Scientist: The target is the mitochondrial Cx9C motif-containing protein 4 from leotiomyceta: MAQSSPKNDVDAKPPCHPRACAIQDCLTRNNYNEAKCQDAVKALYECCNAFYERYGDDASTPSCPKPSLLRLKMKQQSEGK

The starting binder is an antibody Fv: VH: EVQLQESGAELMKPGASVKISCKATGYMFPFYDMEWIKQRPGHSLEWIGEIDPLQRKTYYNEKVKGKVTFTADASSNTAYMQLSSLTSEDSAVYYCARAWDLIDYWGQGTTLTVSS VL: DIELTQSPATLSVTPGDSVSLSCRASQSVGKRLHWYQQKSHESPRLLIKYASELESGIPSRFSGSGSGTDFTLSINSVETEDFGVYFCQQDYDVASTFGGGTKLDIK

Modelled complex:
């Protein structure tokens, strides 16, 4: 079983909204120092990836980057460690 | 209210460089990507590339490789596009646009004129 | 690059006419095809997203249809405020592309 957060958050209205809110909350707490918020960013991308895997690339949610951009961002994240 | 305010019109000579700004208000600037789009008179819109302020990454159209540089300043909520080695083919209106699931907001455009 | 071909290039109509504008993609973009209106000296305005979804605040006389490679924007009973240029956009790829536009003129 994947962690309940990614599964639960795909079911949110709109999908993945809690993960987008978590990034915004993190940025606010850390004076927009995005380096401190990369775990929250990763969690959003994981939710968005699960959303597109479940519903296909024609689906959309305002919480997620478009599918091709999401894949670029996840690739960049894994390569830039 | 989301607003993207671009810098004013530019009149430039060939060979110069120019930096166009796009100041964002009404949203959390680092969260969304900023895209840049060119429109020459009598031509369609042409995607130049995008910057991800959150990961500090850029992605450029291959056709503009070496011509364009994107930067962003989170402290001023401003994205920048620098064009180098200007020619008459760079004369266009340049738009910044906010993007995530799709492009949802556009700047008013910056007119660049390159003439000798 | 995914090429978008719009037709016709120009369409002259009288207010009250109904029209259809075509956008054809060189390969499938699924439903990731969006329609914009651009009036003289203005930035583009989103009308239809995801081939057929009307953007908030856009009049219901606008509609979109299609998927894959063939897409249509329809305007039922054109009004004077509708004249301008209409662009289709695919964003299936990271690098988006736009059609050449259809100019909607008053006859």
């Amino acid at each position: 079983m994947a962690q309940s957060s990614p599964k639960n958050d795909v079911d949110a209205k709109p999908p993945c909204h809690p993960r987008a809110c978590a990034i915004q909350d993190c940025l606010t707490r850390n004076n927009y120092n995005e380096a401190k918020c990369q775990d929250a960013v990763k969690a959003l991308y994981e939710c968005c990836n699960a959303f597109y895997e479940r519903y296909g690339d024609d689906a959309s949610t305002p919480s997620c980057p478009k599918p091709s951009l999401l894949r670029l961002k996840m690739k960049q994240q894994s390569e830039g460690k | 209210e989301v607003q993207l305010q671009e810098s004013g019109a530019e009149l430039m000579k060939p060979g110069a460089s120019v930096k166009i700004s796009c100041k964002a208000t009404g949203y959390m600037f680092p969260f969304y990507d900023m895209e840049w789009i060119k429109q020459r008179p009598g031509h369609s819109l042409e995607w130049i590339g995008e910057i991800d302020p959150l990961q500090r990454k850029t992605y450029y159209n291959e056709k503009v490789k070496g011509k364009v540089t994107f930067t962003a300043d989170a402290s001023s909520n401003t994205a920048y596009m620098q064009l180098s080695s200007l020619t008459s083919e760079d004369s266009a209106v340049y738009y910044c646009a906010r993007a995530w699931d799709l492009i949802d907001y556009w700047g008013q455009g910056t007119t660049l004129t390159v003439s000798s | 690059d995914i090429e978008l071909t719009q037709s016709p290039a120009t369409l002259s109509v009288t207010p009250g006419d109904s029209v259809s504008l075509s956008c054809r993609a060189s390969q499938s973009v699924g439903k990731r095809l969006h329609w914009y209106q651009q009036k003289s000296h203005e930035s583009p305005r989103l009308l239809i997203k995801y081939a057929s979804e009307l953007e908030s605040g856009i009049p219901s006389r606008f509609s979109g249809s299609g998927s894959g490679t063939d897409f249509t924007l329809s305007i039922n009973s054109v009004e004077t405020e509708d004249f301008g240029v209409y662009f289709c956009q695919q964003d299936y790829d990271v690098a988006s592309t736009f059609g050449g536009g259809t100019k909607l003129d008053i006859k």

Where do they meet?

Colleague: The heavy chain faces helical surfaces around Leu27, Val41 and Lys73, and both chains meet the loop from Asp57 to Lys66. Target residues go unprefixed, while H: and L: mark the binder's heavy and light chains, each numbered sequentially. Every structure and binding effect here, however believable, is computed rather than measured.

Scientist: What does H:Trp100 to Phe do?

Colleague: This CDR-H3 tryptophan lies against Cys64, Pro65 and Lys73, hydrogen-bonds to the Ser63 backbone, and pairs its main chain with that of Lys66. Predicted affinity decreases. Phenylalanine touches Ser63 through Pro65 but loses the hydrogen bonds and Lys73, suggesting that the indole's reach and NH donor matter.

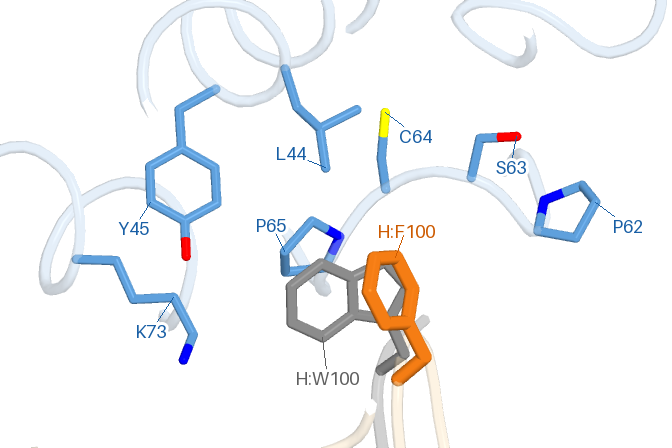
H:Trp100 to Phe near Ser63, Pro65 and Lys73, with the old side chain gray, the new one orange and target residues blue. Throughout, dashed lines are the polar contacts of just the one model drawn; only those that persist from model to model count as bonds in the text.

Scientist: And H:Arg56 to Trp, in CDR-H2?

Colleague: The arginine forms a salt bridge with Glu34. Computed binding stays about level, so the starting design remains our reference. Tryptophan rests against Glu34 and hydrogen-bonds to it, which may offset the lost charge pair.

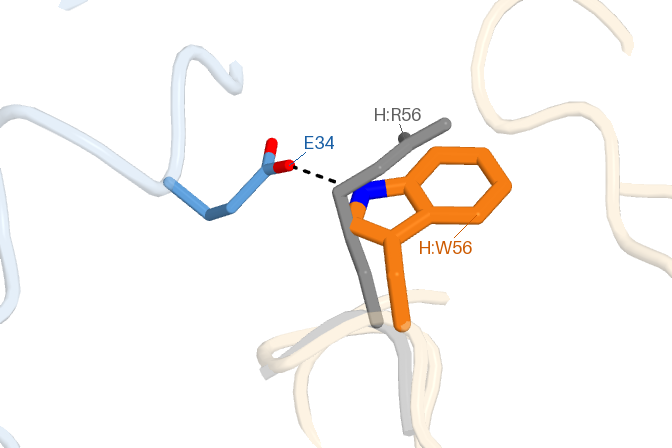
H:Arg56 to Trp beside Glu34.

Scientist: How about H:Met28 to Phe?

Colleague: This CDR-H1 methionine contacts Gln24, Leu27 and Tyr32. The modelled interaction gets stronger, and the variant becomes the reference. Phenylalanine meets the same residues, so its flat, rigid ring probably fits the patch better than a flexible chain. The gain comes despite H:Leu54 losing a backbone hydrogen bond to Gln38 and H:Gln55 letting go of Tyr45.

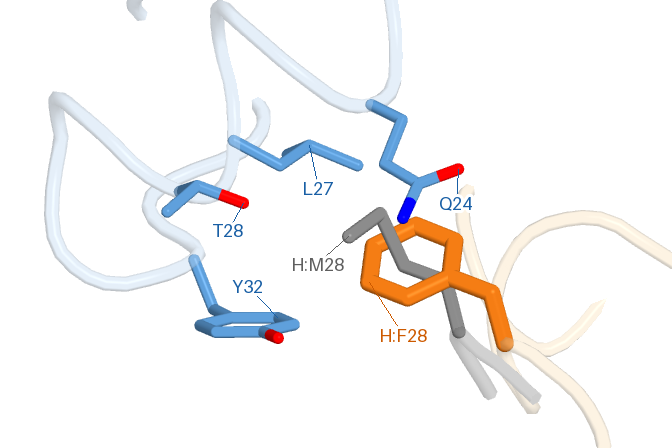
H:Met28 to Phe among Gln24, Leu27 and Tyr32.

Scientist: What happens with L:Asp93 to His?

Colleague: The aspartate, in CDR-L3, makes a backbone hydrogen bond to Lys66. The variant scores about even with the reference and is set aside. Histidine keeps that bond, which needs no particular side-chain group.

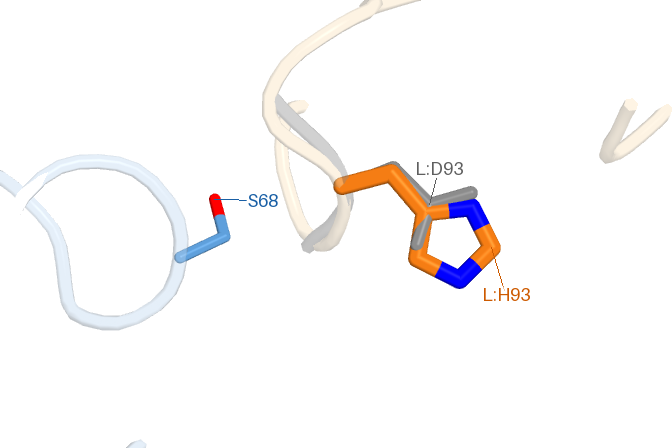
L:Asp93 to His near Ser68.

Scientist: And H:Pro30 to Tyr?

Colleague: This CDR-H1 proline only grazes Tyr32. Predicted affinity is essentially unchanged, and proline stays. Tyrosine reaches Leu27, Tyr32 and Glu34, hydrogen-bonding to the glutamate, while H:Phe31 trades Leu44 for Gln24. The added contacts may be worth no more than the water and packing they displace.

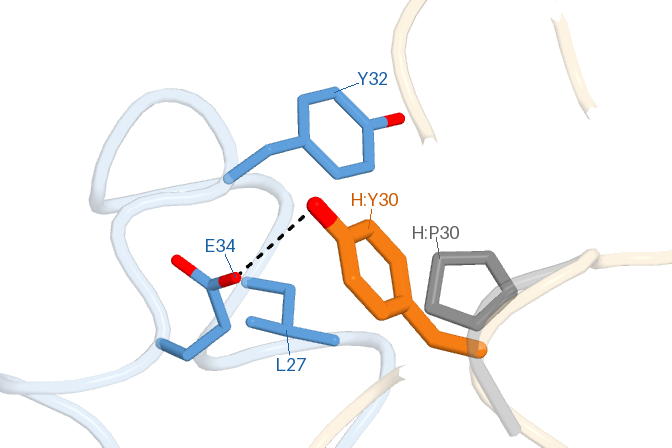
H:Pro30 to Tyr with Leu27, Tyr32 and Glu34.

Scientist: What about L:Asp93 to Gln?

Colleague: Again the aspartate's contact is its backbone bond to Lys66. Computed binding goes down sharply. Glutamine preserves the bond, and elsewhere H:Asp101 loses touch with Thr61. These contacts don't explain why glutamine costs so much when histidine is tolerated.

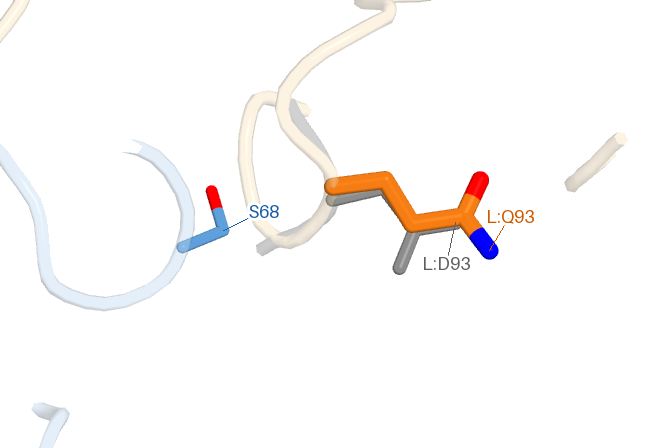
L:Asp93 to Gln beside Ser68.

Scientist: How does H:Trp100 to Met fare?

Colleague: Tryptophan bonds to the Ser63 and Lys66 backbones while spanning Cys64, Pro65 and Lys73. This variant scores below the reference. Like phenylalanine, methionine touches only Ser63 through Pro65, without hydrogen bonds, and some CDR-H2 contacts shift. Hydrophobicity alone seems insufficient here.

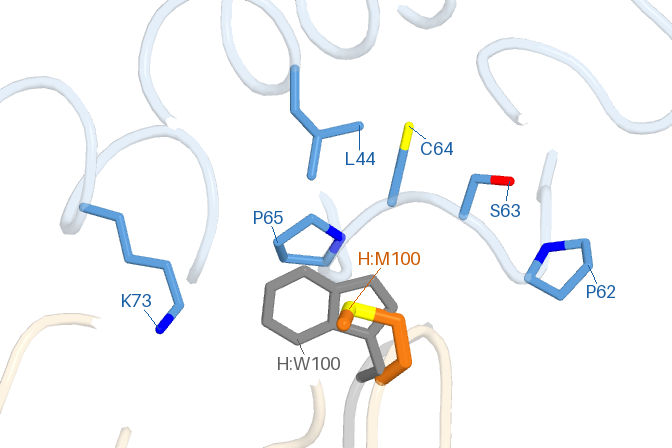
H:Trp100 to Met near Ser63, Cys64, Pro65 and Lys73.

Scientist: What does H:Phe31 to Trp do?

Colleague: In the reference, this CDR-H1 ring sits against Ala20 and Leu44. The modelled interaction gets much weaker. Tryptophan keeps both and adds Ile23, and hydrogen bonds appear elsewhere, but H:Leu54 loses Leu27 and H:Asp101 loses Thr61. The larger ring may push the surrounding interface out of place.

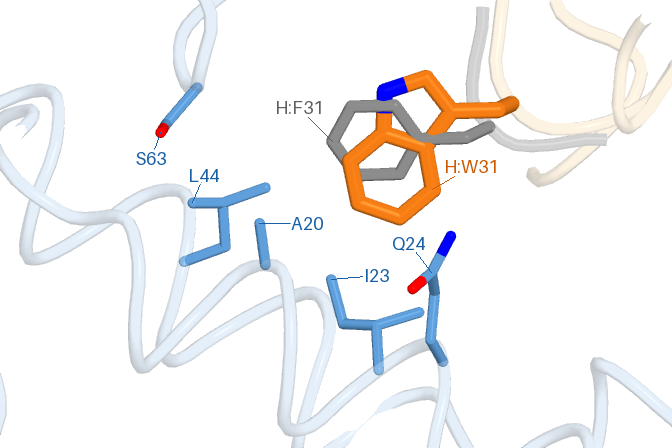
H:Phe31 to Trp among Ala20, Ile23 and Leu44.

Scientist: And H:Leu54 to Tyr?

Colleague: This CDR-H2 leucine nestles among Leu27, Glu34 and Val41. The mutation is computed to be strongly unfavorable. Tyrosine retains Glu34 and Val41 and bonds to the Glu34 backbone, but gives up Leu27. A compact, branched side chain probably suits this largely nonpolar spot better than a long ring with a polar tip.

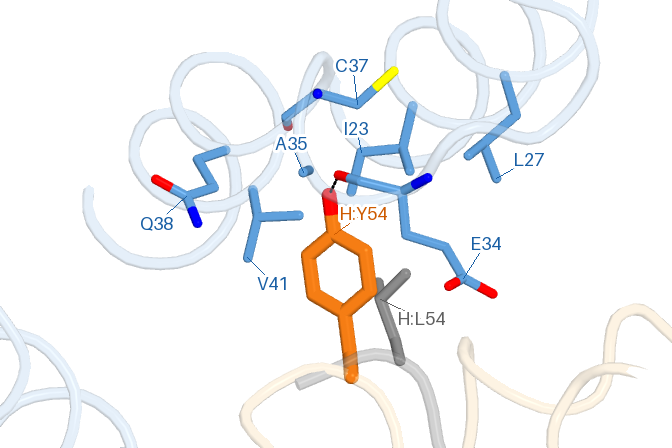
H:Leu54 to Tyr with Leu27, Glu34 and Val41.

Scientist: What comes of L:Asp91 to Pro?

Colleague: This CDR-L3 aspartate leans on Lys66 and makes a backbone hydrogen bond to it. The variant scores far below the reference. Its placement on the target is too uncertain to read contacts from. Proline might distort the loop, or the lost negative charge near Lys66 might matter.

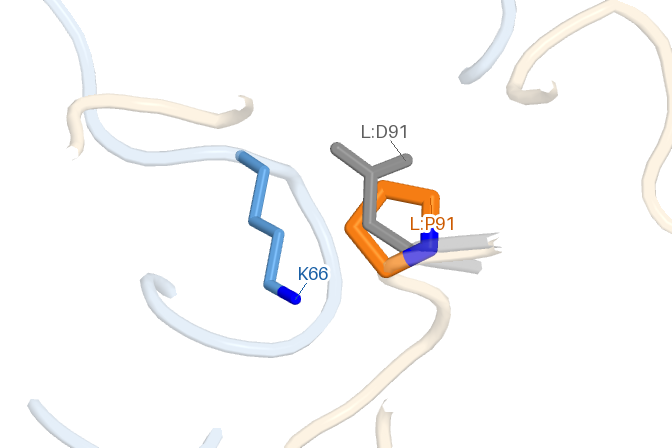
L:Asp91 to Pro near Lys66, with the variant superimposed on the earlier design's pose.

Scientist: How about H:Tyr59 to Phe?

Colleague: The tyrosine, in CDR-H2, rests on Leu72. Computed binding hardly moves, and the reference stands. Phenylalanine keeps the contact, suggesting that the ring does the work and the hydroxyl is dispensable.

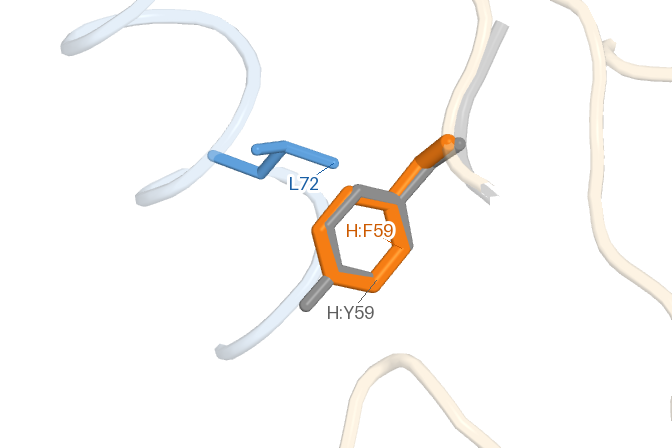
H:Tyr59 to Phe beside Leu72.

Scientist: And L:Val94 to Asn?

Colleague: This CDR-L3 valine touches Ser68, Leu69 and Leu72, with backbone hydrogen bonds to Lys66 and Ser68. Predicted affinity decreases steeply. Asparagine hydrogen-bonds to Ser68 and the Leu69 backbone and still meets Leu72, but loses the Lys66 bond and the packing against Leu69. A polar amide is probably a poor exchange beside leucines, since burying it means stripping away its water.

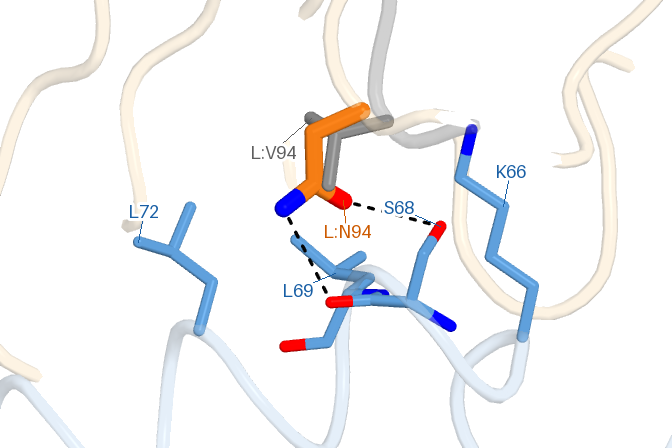
L:Val94 to Asn among Lys66, Ser68, Leu69 and Leu72.

Scientist: What happens with H:Tyr59 to Lys?

Colleague: That replaces the ring lying on Leu72. The modelled interaction gets far weaker, and no reliable binding geometry emerges. Since phenylalanine is tolerated, a tentative reading is that Leu72 prefers a broad nonpolar partner to a flexible, charged one.

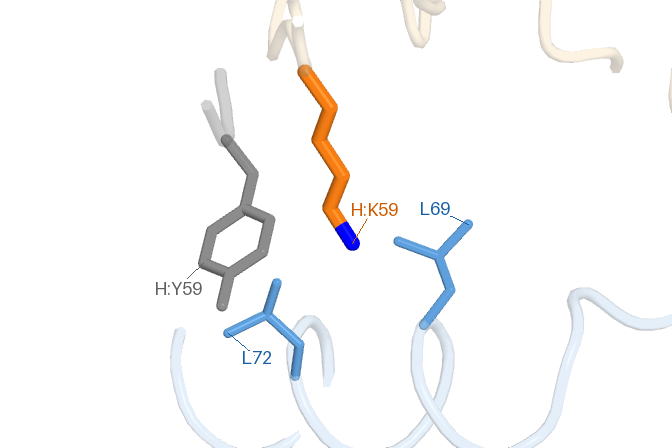
H:Tyr59 to Lys near Leu69 and Leu72.

Scientist: What about H:Asp101 to Asn?

Colleague: In the reference, this CDR-H3 aspartate touches Thr61. Computed binding goes up, and this variant, which also carries H:Phe28, becomes the reference. Asparagine hydrogen-bonds to Tyr52 and the Cys64 backbone. It is about the same size as aspartate but is neutral and can donate hydrogen bonds, which likely suits a loop lined with backbone carbonyls.

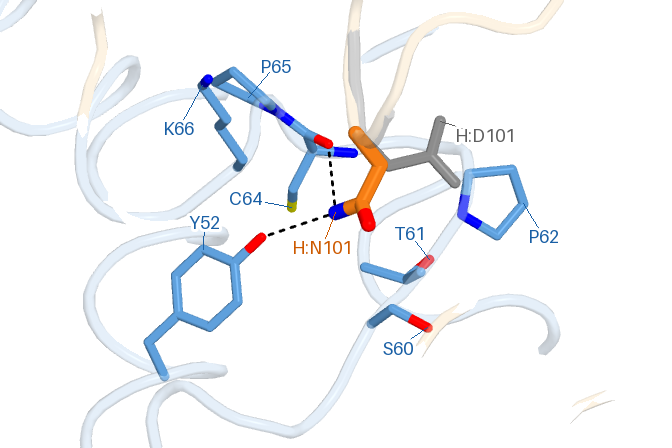
H:Asp101 to Asn with Tyr52, Thr61 and Cys64.

Scientist: And H:Gln55 to Leu?

Colleague: This CDR-H2 glutamine now hydrogen-bonds to Gln38. The mutation is computed to be roughly neutral and isn't kept. Leucine lies against Glu34 instead, while L:Val94 slips away from Leu69. The glutamine's bond apparently adds little, or the new contact compensates.

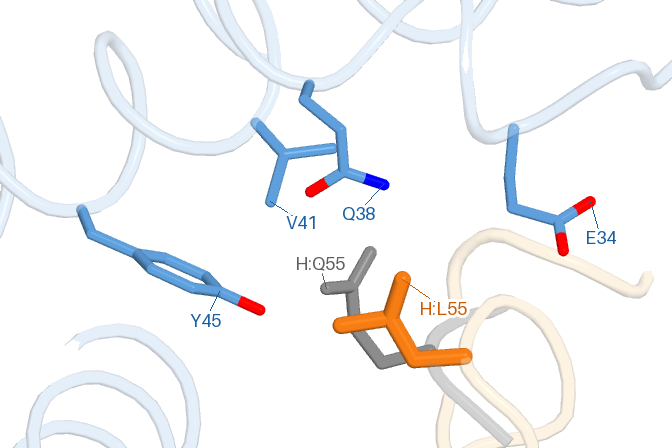
H:Gln55 to Leu near Glu34 and Gln38.

Scientist: How does H:Trp100 to Glu fare?

Colleague: Tryptophan still holds the Ser63 and Lys66 backbones and covers Cys64, Pro65 and Lys73. Predicted affinity decreases greatly. Glutamate loses all of that and touches only Pro62. Like phenylalanine and methionine, it lacks the indole, and it also brings a charge that is probably costly to bury.

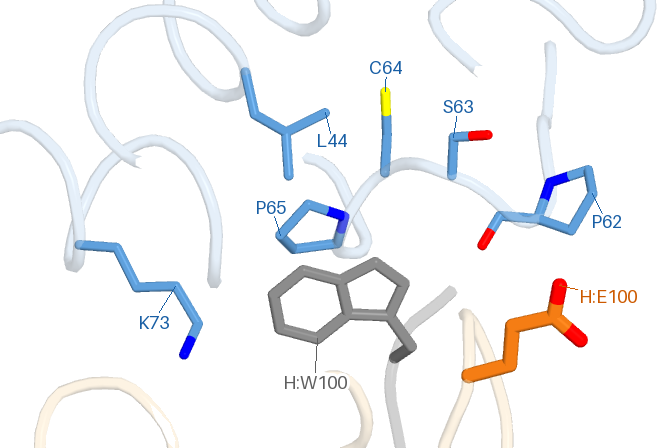
H:Trp100 to Glu among Pro62, Ser63, Pro65 and Lys73.

Scientist: What does L:Asp91 to Pro do with H:Asn101 present?

Colleague: The aspartate still touches Lys66 and bonds to it through the backbone. The variant scores below the reference. This time there is an interpretable pose, in which proline keeps those contacts and L:Arg32 gains bonds to the Asp57 and Ala59 backbones. However, H:Asn101 loses its bonds to Tyr52 and Cys64, and H:Pro30 leaves Tyr32. Both proline variants are consistent with a disturbance that spreads beyond the mutated position.

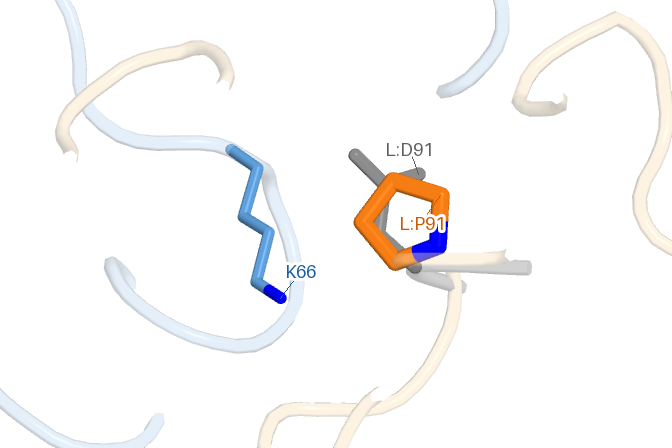
L:Asp91 to Pro beside Lys66.

Scientist: Which design comes out best overall?

Colleague: The one combining H:Met28 to Phe with H:Asp101 to Asn. It scores far above the start, and its interface is predicted with confidence: VH: EVQLQESGAELMKPGASVKISCKATGYFFPFYDMEWIKQRPGHSLEWIGEIDPLQRKTYYNEKVKGKVTFTADASSNTAYMQLSSLTSEDSAVYYCARAWNLIDYWGQGTTLTVSS VL: DIELTQSPATLSVTPGDSVSLSCRASQSVGKRLHWYQQKSHESPRLLIKYASELESGIPSRFSGSGSGTDFTLSINSVETEDFGVYFCQQDYDVASTFGGGTKLDIK

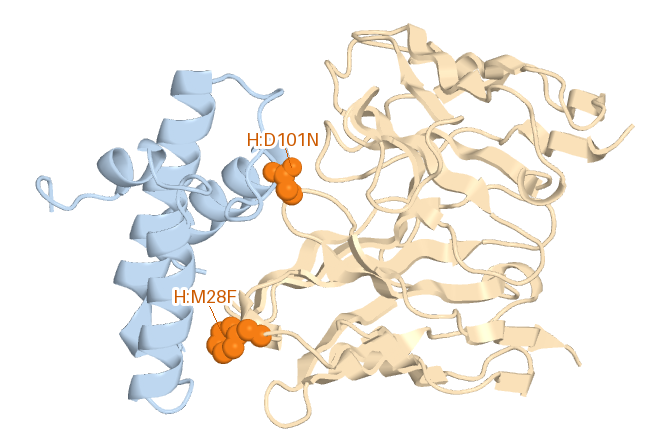
The whole final complex, with the target pale blue, the binder pale orange, and H:Phe28 and H:Asn101 as orange spheres.

Scientist: So what does this target want from a binder?

Colleague: Along the target's loop, the predictions favor tryptophan at H:100, for broad packing and backbone hydrogen bonding, with a neutral amide at H:101. On the helical side, they favor phenylalanine at H:28 and H:31 and leucine at H:54. Around Leu72, they favor an aromatic ring at H:59 and a small nonpolar valine at L:94.

The CDR-L3 backbone holds Lys66 and Ser68, with aspartate preferred over proline at L:91 and either aspartate or histidine acceptable at L:93. H:Asp33 and H:Asp52 form salt bridges with Lys73, though no variant tests their worth. H:30, H:55 and H:56 each tolerate the replacement tried.

The predictions argue against replacing H:Trp100, enlarging H:31 or H:54, and putting lysine at H:59, proline at L:91, glutamine at L:93 or asparagine at L:94. An extra hydrogen bond alone is a poor guide here, so they favor seeking one only where the side chain also fits the space and preserves the nonpolar packing around it.